# Side-chain substitutions in a nanobody designed against a YdcH family protein

The target is a bacterial YdcH family protein: MPVPHDLLADLHVTADAFQALIDKDQTLHGLHKEYNAKDKEVLAAEKNGTNDAAVTRLRRERLLIKDKIERIIHPPK

The starting nanobody, numbered sequentially along its chain: QVQLQESGGGLVQAGGSLRLSCAASGSISNAFFLGWYRQAPGKEREFVAAILLSSILIYADSVKGRFTISRDNAKNTVYLQMNSLKPEDTAVYYCAVRLSVSRRGYYWGQGTQVTVSS

In silico complex, binder last:
Amino acid sequence: MPVPHDLLADLHVTADAFQALIDKDQTLHGLHKEYNAKDKEVLAAEKNGTNDAAVTRLRRERLLIKDKIERIIHPPK
Amino acid sequence: QVQLQESGGGLVQAGGSLRLSCAASGSISNAFFLGWYRQAPGKEREFVAAILLSSILIYADSVKGRFTISRDNAKNTVYLQMNSLKPEDTAVYYCAVRLSVSRRGYYWGQGTQVTVSS
């Protein structure tokens, strides 16, 4: 299961624990799929030399999805 | 509406152990999040340990192998067993509960002080 390293560390979950969460919770499962799709867009844009503004926008979108996942699992800061 | 009360804090020597308890005024057996946060003076509150979806245990890296979270559903109580305590573990420890994913609110206790002397 391709769960990005940065995502797991900030959530304080192992890969196995995160997999168990998304197996049990449809909202988390859907957000995880959105995160992976956006991450692929970011990596492709970085590899293809896409302009800095477009890459920055994609990275921000990925961060917003990560924030949604984090707020489901943990109390707000 | 759930009220939470922590207990079990105190002063302990480095290397020692404490067990914290958090008693809930209602059922927590199906809660989405049952867990512990801590806050040291001048620092942001940080995650310690939790039980998610009644069965998935998660721990902050700084406490893995030393702390164990558990619960007793009959007593509506969650526990934090803290072993091999370090001065860095000194903080107010707060119990937190979220009853369901669809309800975003958390219930918090008042906190219990843990002080680990060197």

All structures and effects described here come from comparing predicted complexes, not from measurement.

## 1. Candidate F32L

F32L is predicted to impair binding. In the parent sequence, Phe32 of CDR1 lies against the target's helical Ile72 and Ile73. Leucine is also hydrophobic but may cover this pair less fully than a ring does. The candidate cannot be placed reliably on the target, and the parent is kept.

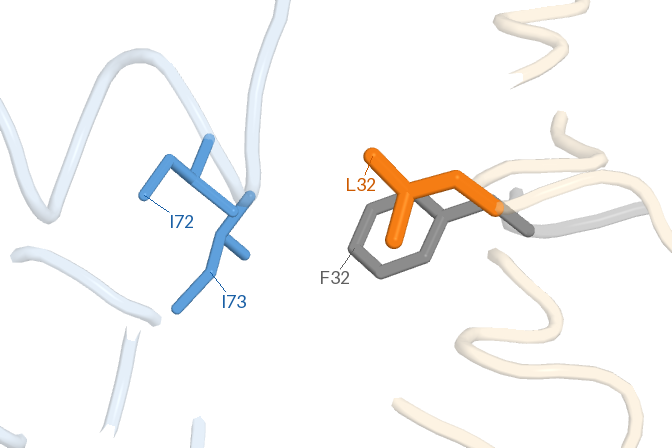
F32L beside target Ile72 and Ile73, with the old side chain in gray, the new one in orange and target residues in blue. In every panel, a dashed line is a polar contact in that particular model; the text counts only contacts that most of the models share.

## 2. Candidate L52F + Y59S

With L52F + Y59S, computed binding goes down. In CDR2, Leu52 rests on target Leu21, while Tyr59 only grazes target His12. No dependable complex emerges, so added bulk at 52 cannot be separated from loss of the ring at 59.

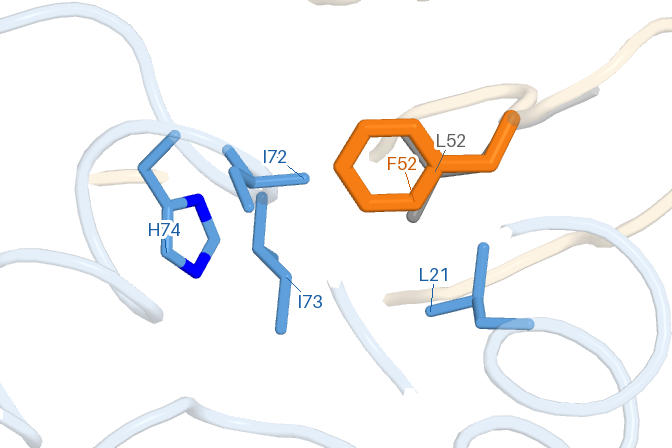
L52F with target Leu21, Ile72, Ile73 and His74.

## 3. Candidate I58D + Y59W

I58D + Y59W underperforms in silico. The parent's Ile58, in CDR2, touches Val13 in a target loop. Aspartate brings a charge to this nonpolar contact, and tryptophan enlarges the peripheral residue 59. Either could be responsible, since the binding mode is unresolved.

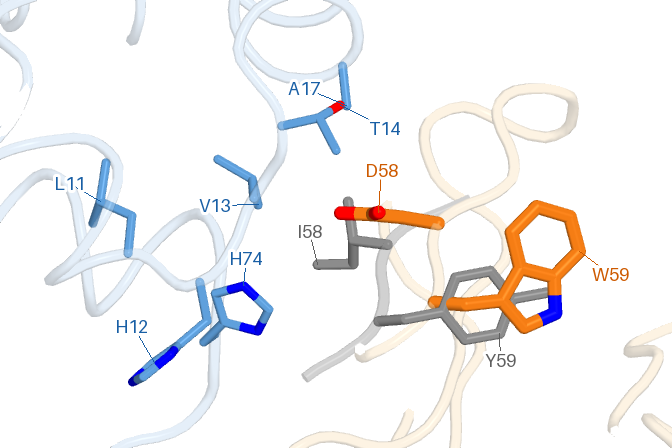
I58D + Y59W near target His12, Val13, Thr14 and Ala17.

## 4. Candidate R98Y

Computed binding falls sharply with R98Y. Arg98 of CDR3 hydrogen-bonds to the backbone of target Arg71 and Ile72, near the end of a helix. Its guanidinium group can donate to several carbonyls at once, which a tyrosine hydroxyl probably cannot replace. The candidate has no reliable placement.

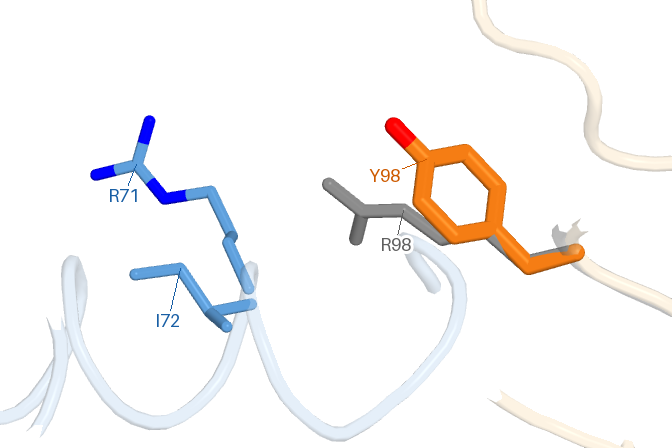
R98Y, laid onto the parent's pose, beside target Arg71 and Ile72.

## 5. Candidate L53M + Y106F

L53M + Y106F leaves computed binding essentially unchanged. In CDR2, Met53 keeps the leucine's contacts with target Leu21 and Lys24 and also reaches Asp25. In CDR3, Phe106 meets target His74, Pro75 and Pro76 as tyrosine does, suggesting that the hydroxyl is dispensable. The parent is retained.

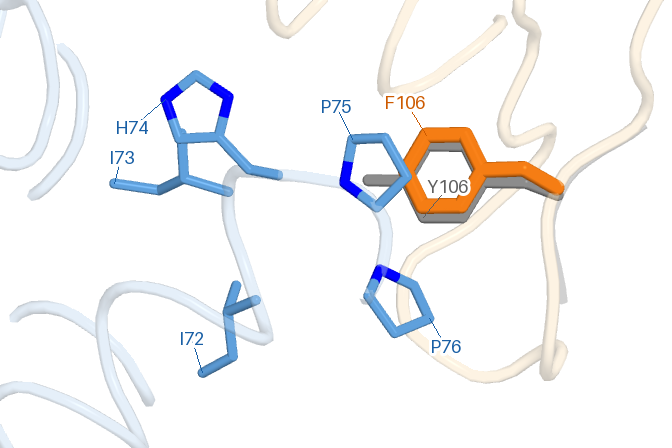
Y106F with target His74, Pro75 and Pro76.

## 6. Candidate F32V + I58W

F32V + I58W is predicted to impair binding severely. Valine shrinks the side chain covering target Ile72 and Ile73, while tryptophan puts a large ring system where isoleucine meets target Val13. A gap and crowding are both plausible, but the modelled complex is too uncertain to distinguish them.

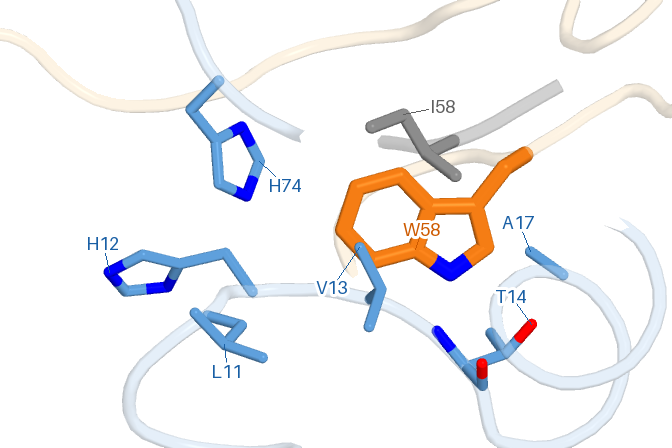
I58W near target His12, Val13, Thr14 and Ala17.

## 7. Candidate S55K + R98Y

S55K + R98Y falls far behind the parent in silico. Ser55 of CDR2 hydrogen-bonds to target Lys24, so lysine here would bring like charges together. However, R98Y alone already carries a large penalty, and this unresolved complex says little about position 55.

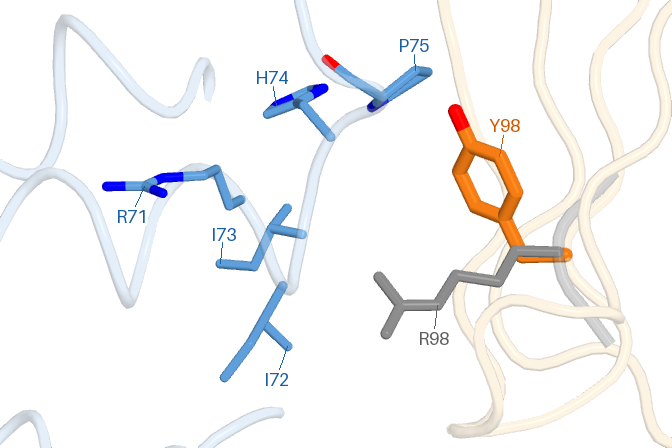
R98Y, laid onto the parent's pose, near target Arg71, Ile72 and Ile73.

## 8. Candidate L53Y

With L53Y, computed binding rises sharply. Like leucine, Tyr53 lies against target Leu21 and Lys24, but it also contacts and hydrogen-bonds to Asp25. A ring tipped with a hydroxyl appears to suit a nonpolar patch bordered by a carboxylate.

Binder Ile56 also gains contact with target Lys24. The gain comes despite the loss of two hydrogen bonds, from Ser55 to target Lys24 and from Arg98 to the target's Ile72 backbone. This candidate becomes the parent sequence.

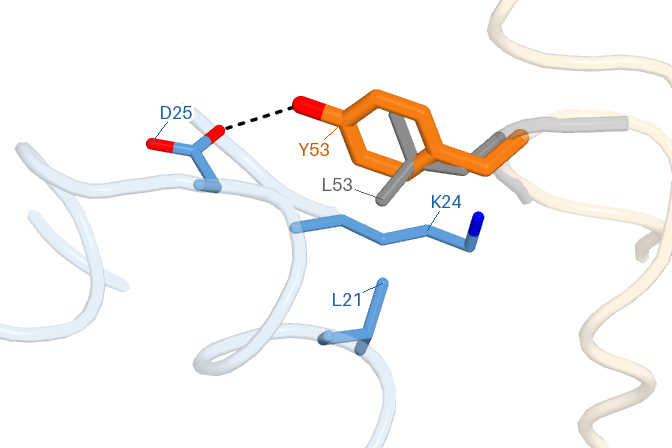
L53Y with target Leu21, Lys24 and Asp25.

## 9. Candidate I56Y

I56Y strongly underperforms the new parent in silico. Ile56 of CDR2 sits on a helical face formed by target Ala17, Ala20, Leu21 and Lys24. The alanines let the helix approach closely, so a tyrosine ring may not fit. No trustworthy arrangement is found to confirm this.

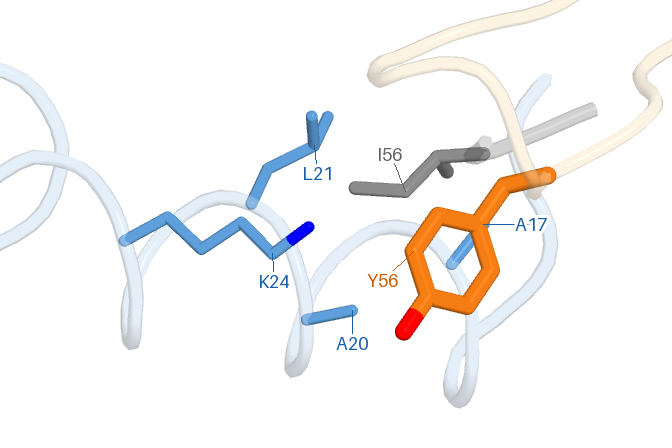
I56Y with target Ala17, Ala20, Leu21 and Lys24.

## 10. Candidate F33W + Y53L

Computed binding drops steeply with F33W + Y53L. Tryptophan enlarges the CDR1 ring that touches target Pro75, and leucine removes the hydroxyl available to target Asp25. Undoing L53Y could explain the decline by itself, so the cost of Trp33 is unknown. The candidate's position on the target is uncertain.

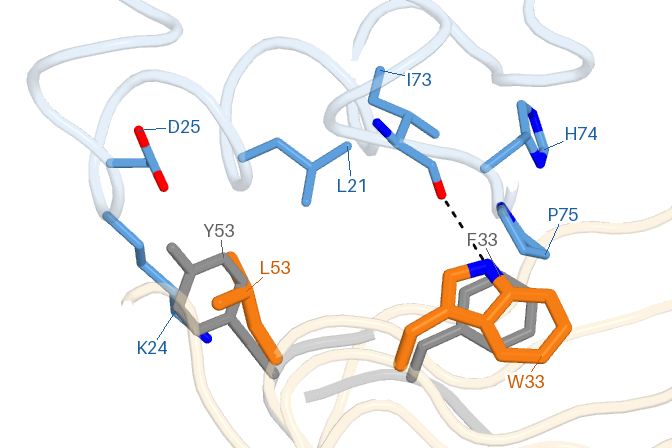
F33W + Y53L with target Leu21, Lys24, Asp25 and Pro75.

## 11. Candidate F33I + Y106W

F33I + Y106W outperforms the parent in silico. Binder residue 33 trades target Pro75 for Ile73, an aliphatic partner for its new isoleucine. Trp106 contacts target His74 and Pro75, whereas this parent's tyrosine contacts Pro75 and Pro76. Binder Leu52 also reaches target Ile73, and Arg98 recovers its hydrogen bond to the target's Ile72 backbone.

The smaller residue and larger ring may together fit the target's C-terminal segment better, but neither can be credited alone. Both are carried forward in the new parent.

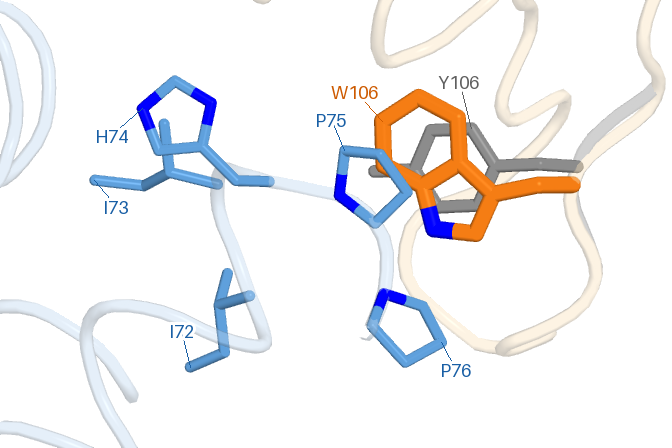
Y106W with target Ile73, His74, Pro75 and Pro76.

## 12. Candidate L52F

L52F alone is predicted to impair binding greatly. Phe52 retains the leucine's partners, target Leu21 and Ile73, but its neighbours' contacts shift. Binder Tyr53 loses target Leu21 and Ile56 loses Ala17, while Ile58 picks up both. The larger ring seems to disturb how CDR2 sits on the helix.

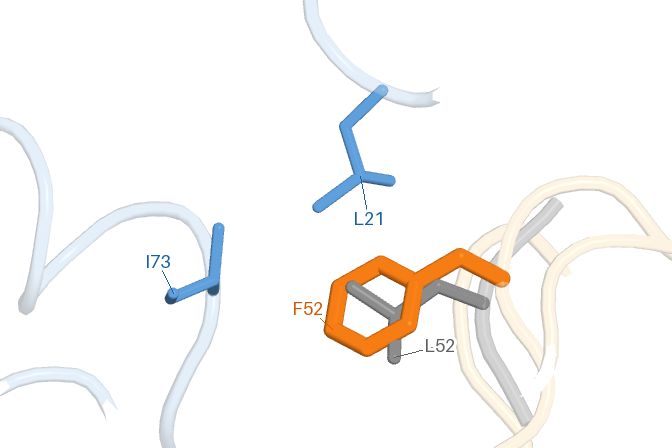
L52F with target Leu21 and Ile73.

## 13. Candidate Y53R + S55N

Under Y53R + S55N, computed binding goes down markedly. Arginine could pair with target Asp25, but it gives up the ring over Leu21 and brings positive charge near Lys24. Ser55 makes only marginal contact with that lysine in this parent. Without a credible complex, the two effects remain inseparable.

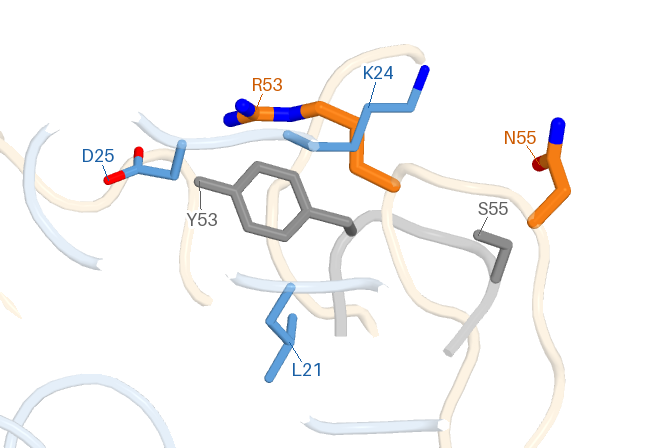
Y53R + S55N near target Leu21, Lys24 and Asp25.

## 14. Candidate I56V

I56V underperforms by a wide margin in silico. Valine still touches target Ala17, Ala20, Leu21 and Lys24, so the contacts do not explain the loss. Being one carbon smaller, it may fill the space less well. Together with I56Y, this suggests a narrow tolerance for size and shape.

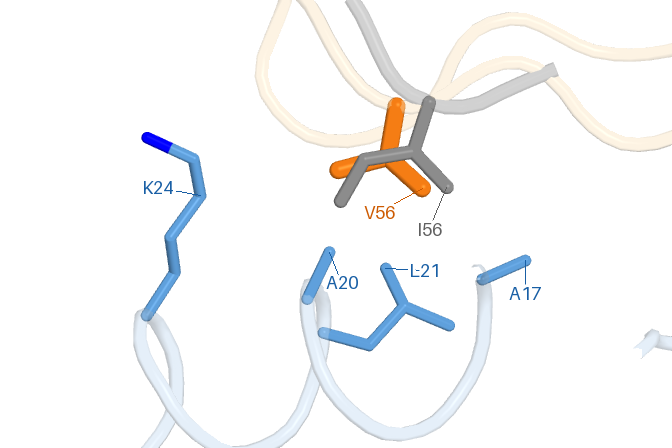
I56V with target Ala17, Ala20, Leu21 and Lys24.

## 15. Candidate Y53L

The reversion Y53L sends computed binding far down. Leucine keeps target Leu21 and Lys24 but loses both the contact and the hydrogen bond with Asp25. Binder Leu52 loses target Ile73, and Ile56 loses Lys24.

New contacts from binder Val101 to target Asp25 and Trp106 to Ile73 do not compensate, nor does a hydrogen bond from Arg98 to the target's Arg71 backbone. Tyrosine's advantage thus holds in a second background.

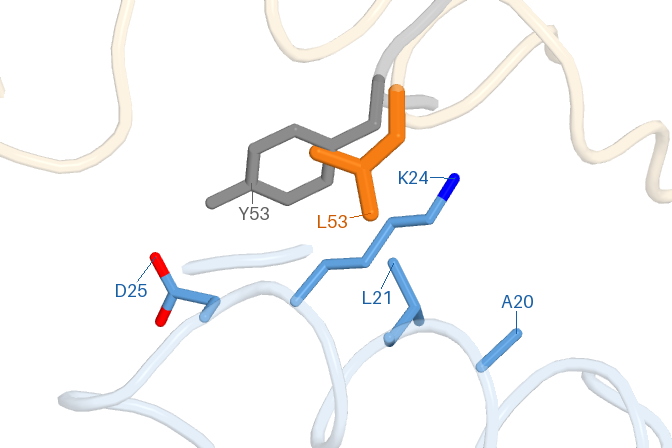
Y53L with target Leu21, Lys24 and Asp25.

## 16. Candidate L52F + Y59L

L52F + Y59L is predicted to weaken binding substantially. Phe52 again meets target Leu21 and Ile73, and binder Ile58 again gains target Ala17. Leu59, like tyrosine, only brushes target His12. Since L52F alone is similarly costly, it is the likelier cause.

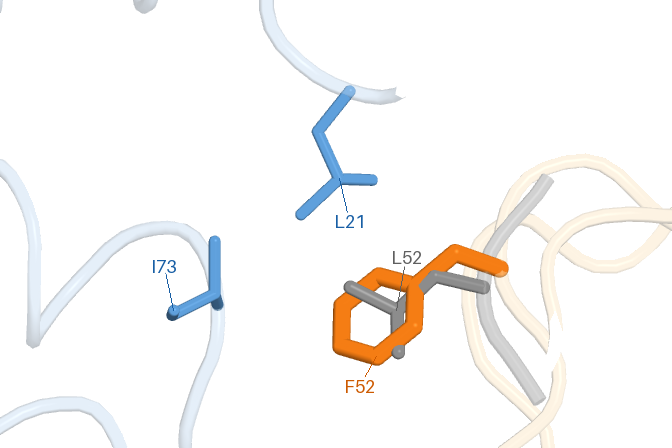
L52F with target Leu21 and Ile73.

## 17. Candidate Y59N

Computed binding holds steady with Y59N. Both tyrosine and asparagine make only glancing contact with target His12, which probably explains why a small polar residue can replace the ring. The parent stays in place.

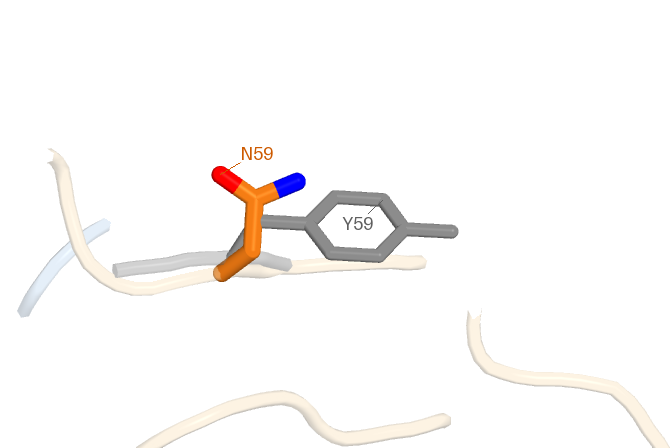
Y59N, with no target residue close enough to be drawn.

## 18. Candidate L57W

L57W performs on a par with the parent in silico. Leu57 of CDR2 scarcely reaches target Ala17, and tryptophan finds no consistent partner, so its added surface appears unused. Elsewhere, binder Trp106 gains target Ile73 and Ile56 loses Lys24. The substitution is not adopted.

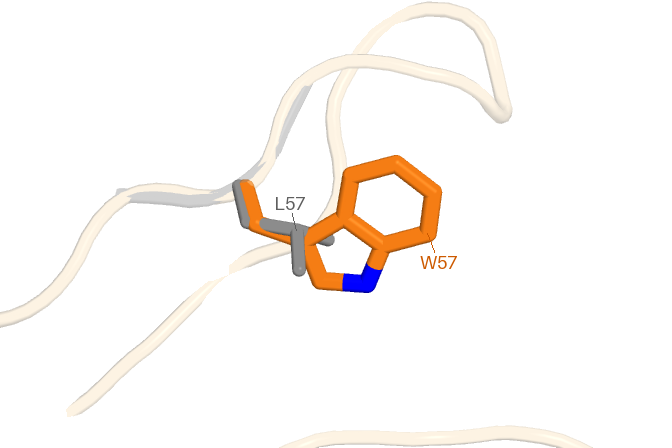
L57W, with no target residue close enough to be drawn.

## 19. Candidate I58N

I58N is predicted to improve binding. Asn58 keeps the isoleucine's contact with target Val13, adds Ala17, and hydrogen-bonds to the backbone of His12 and Thr14, although binder Ile56 loses target Lys24.

Loops often leave backbone groups exposed, and a compact, neutral amide can both donate to and accept from them. Aspartate and tryptophan lack this combination, which may bear on their poorer outcomes, though each appears only alongside another substitution. I58N is carried forward.

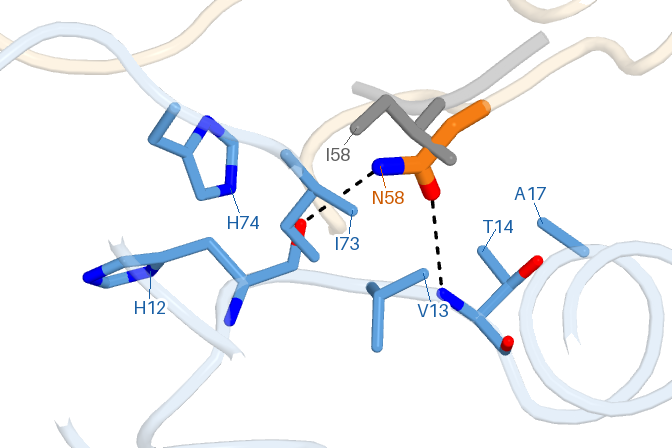
I58N with target His12, Val13, Thr14 and Ala17.

## The resulting design

The best design combines F33I + L53Y + I58N + Y106W. It far outperforms the starting nanobody in silico, and its interface is predicted with confidence.

Its sequence is: QVQLQESGGGLVQAGGSLRLSCAASGSISNAFILGWYRQAPGKEREFVAAILYSSILNYADSVKGRFTISRDNAKNTVYLQMNSLKPEDTAVYYCAVRLSVSRRGWYWGQGTQVTVSS

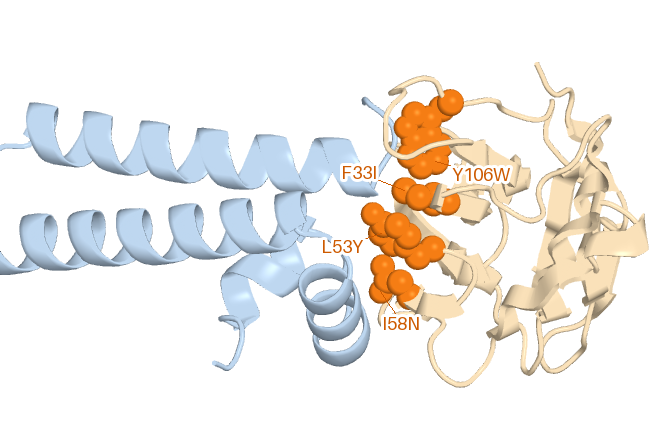
The final complex, with the target in pale blue, the binder in pale orange and side chains that differ from the start as orange spheres.

## What the predictions favor

Against the target's Ala17 to Lys24 helical face, the predictions favor closely fitted aliphatic residues: leucine at binder position 52, which also reaches target Ile73, and isoleucine at 56. At the polar margins, they favor side chains that both pack and hydrogen-bond. Tyr53 spans target Leu21, Lys24 and Asp25, and Asn58 engages the target's His12 to Thr14 loop.

At the target's C-terminal segment, the models favor Arg98 for the backbone of Arg71 and Ile72, Phe32 against Ile72, and Ile33 together with Trp106 over Ile73, His74 and Pro75. Framework residues, none of them varied, complete the interface. Binder Tyr37 hydrogen-bonds to target His74, and Arg45 to the Pro76 backbone. Binder Phe47 lies against target His12 and His74, while Tyr37 and Trp108 cover target Pro75.

The predictions argue against leucine at 32, phenylalanine at 52, a return to leucine at 53, valine or tyrosine at 56, and tyrosine at 98. Binder positions 57 and 59 lie at the edge of the interface, and their single substitutions make little computed difference.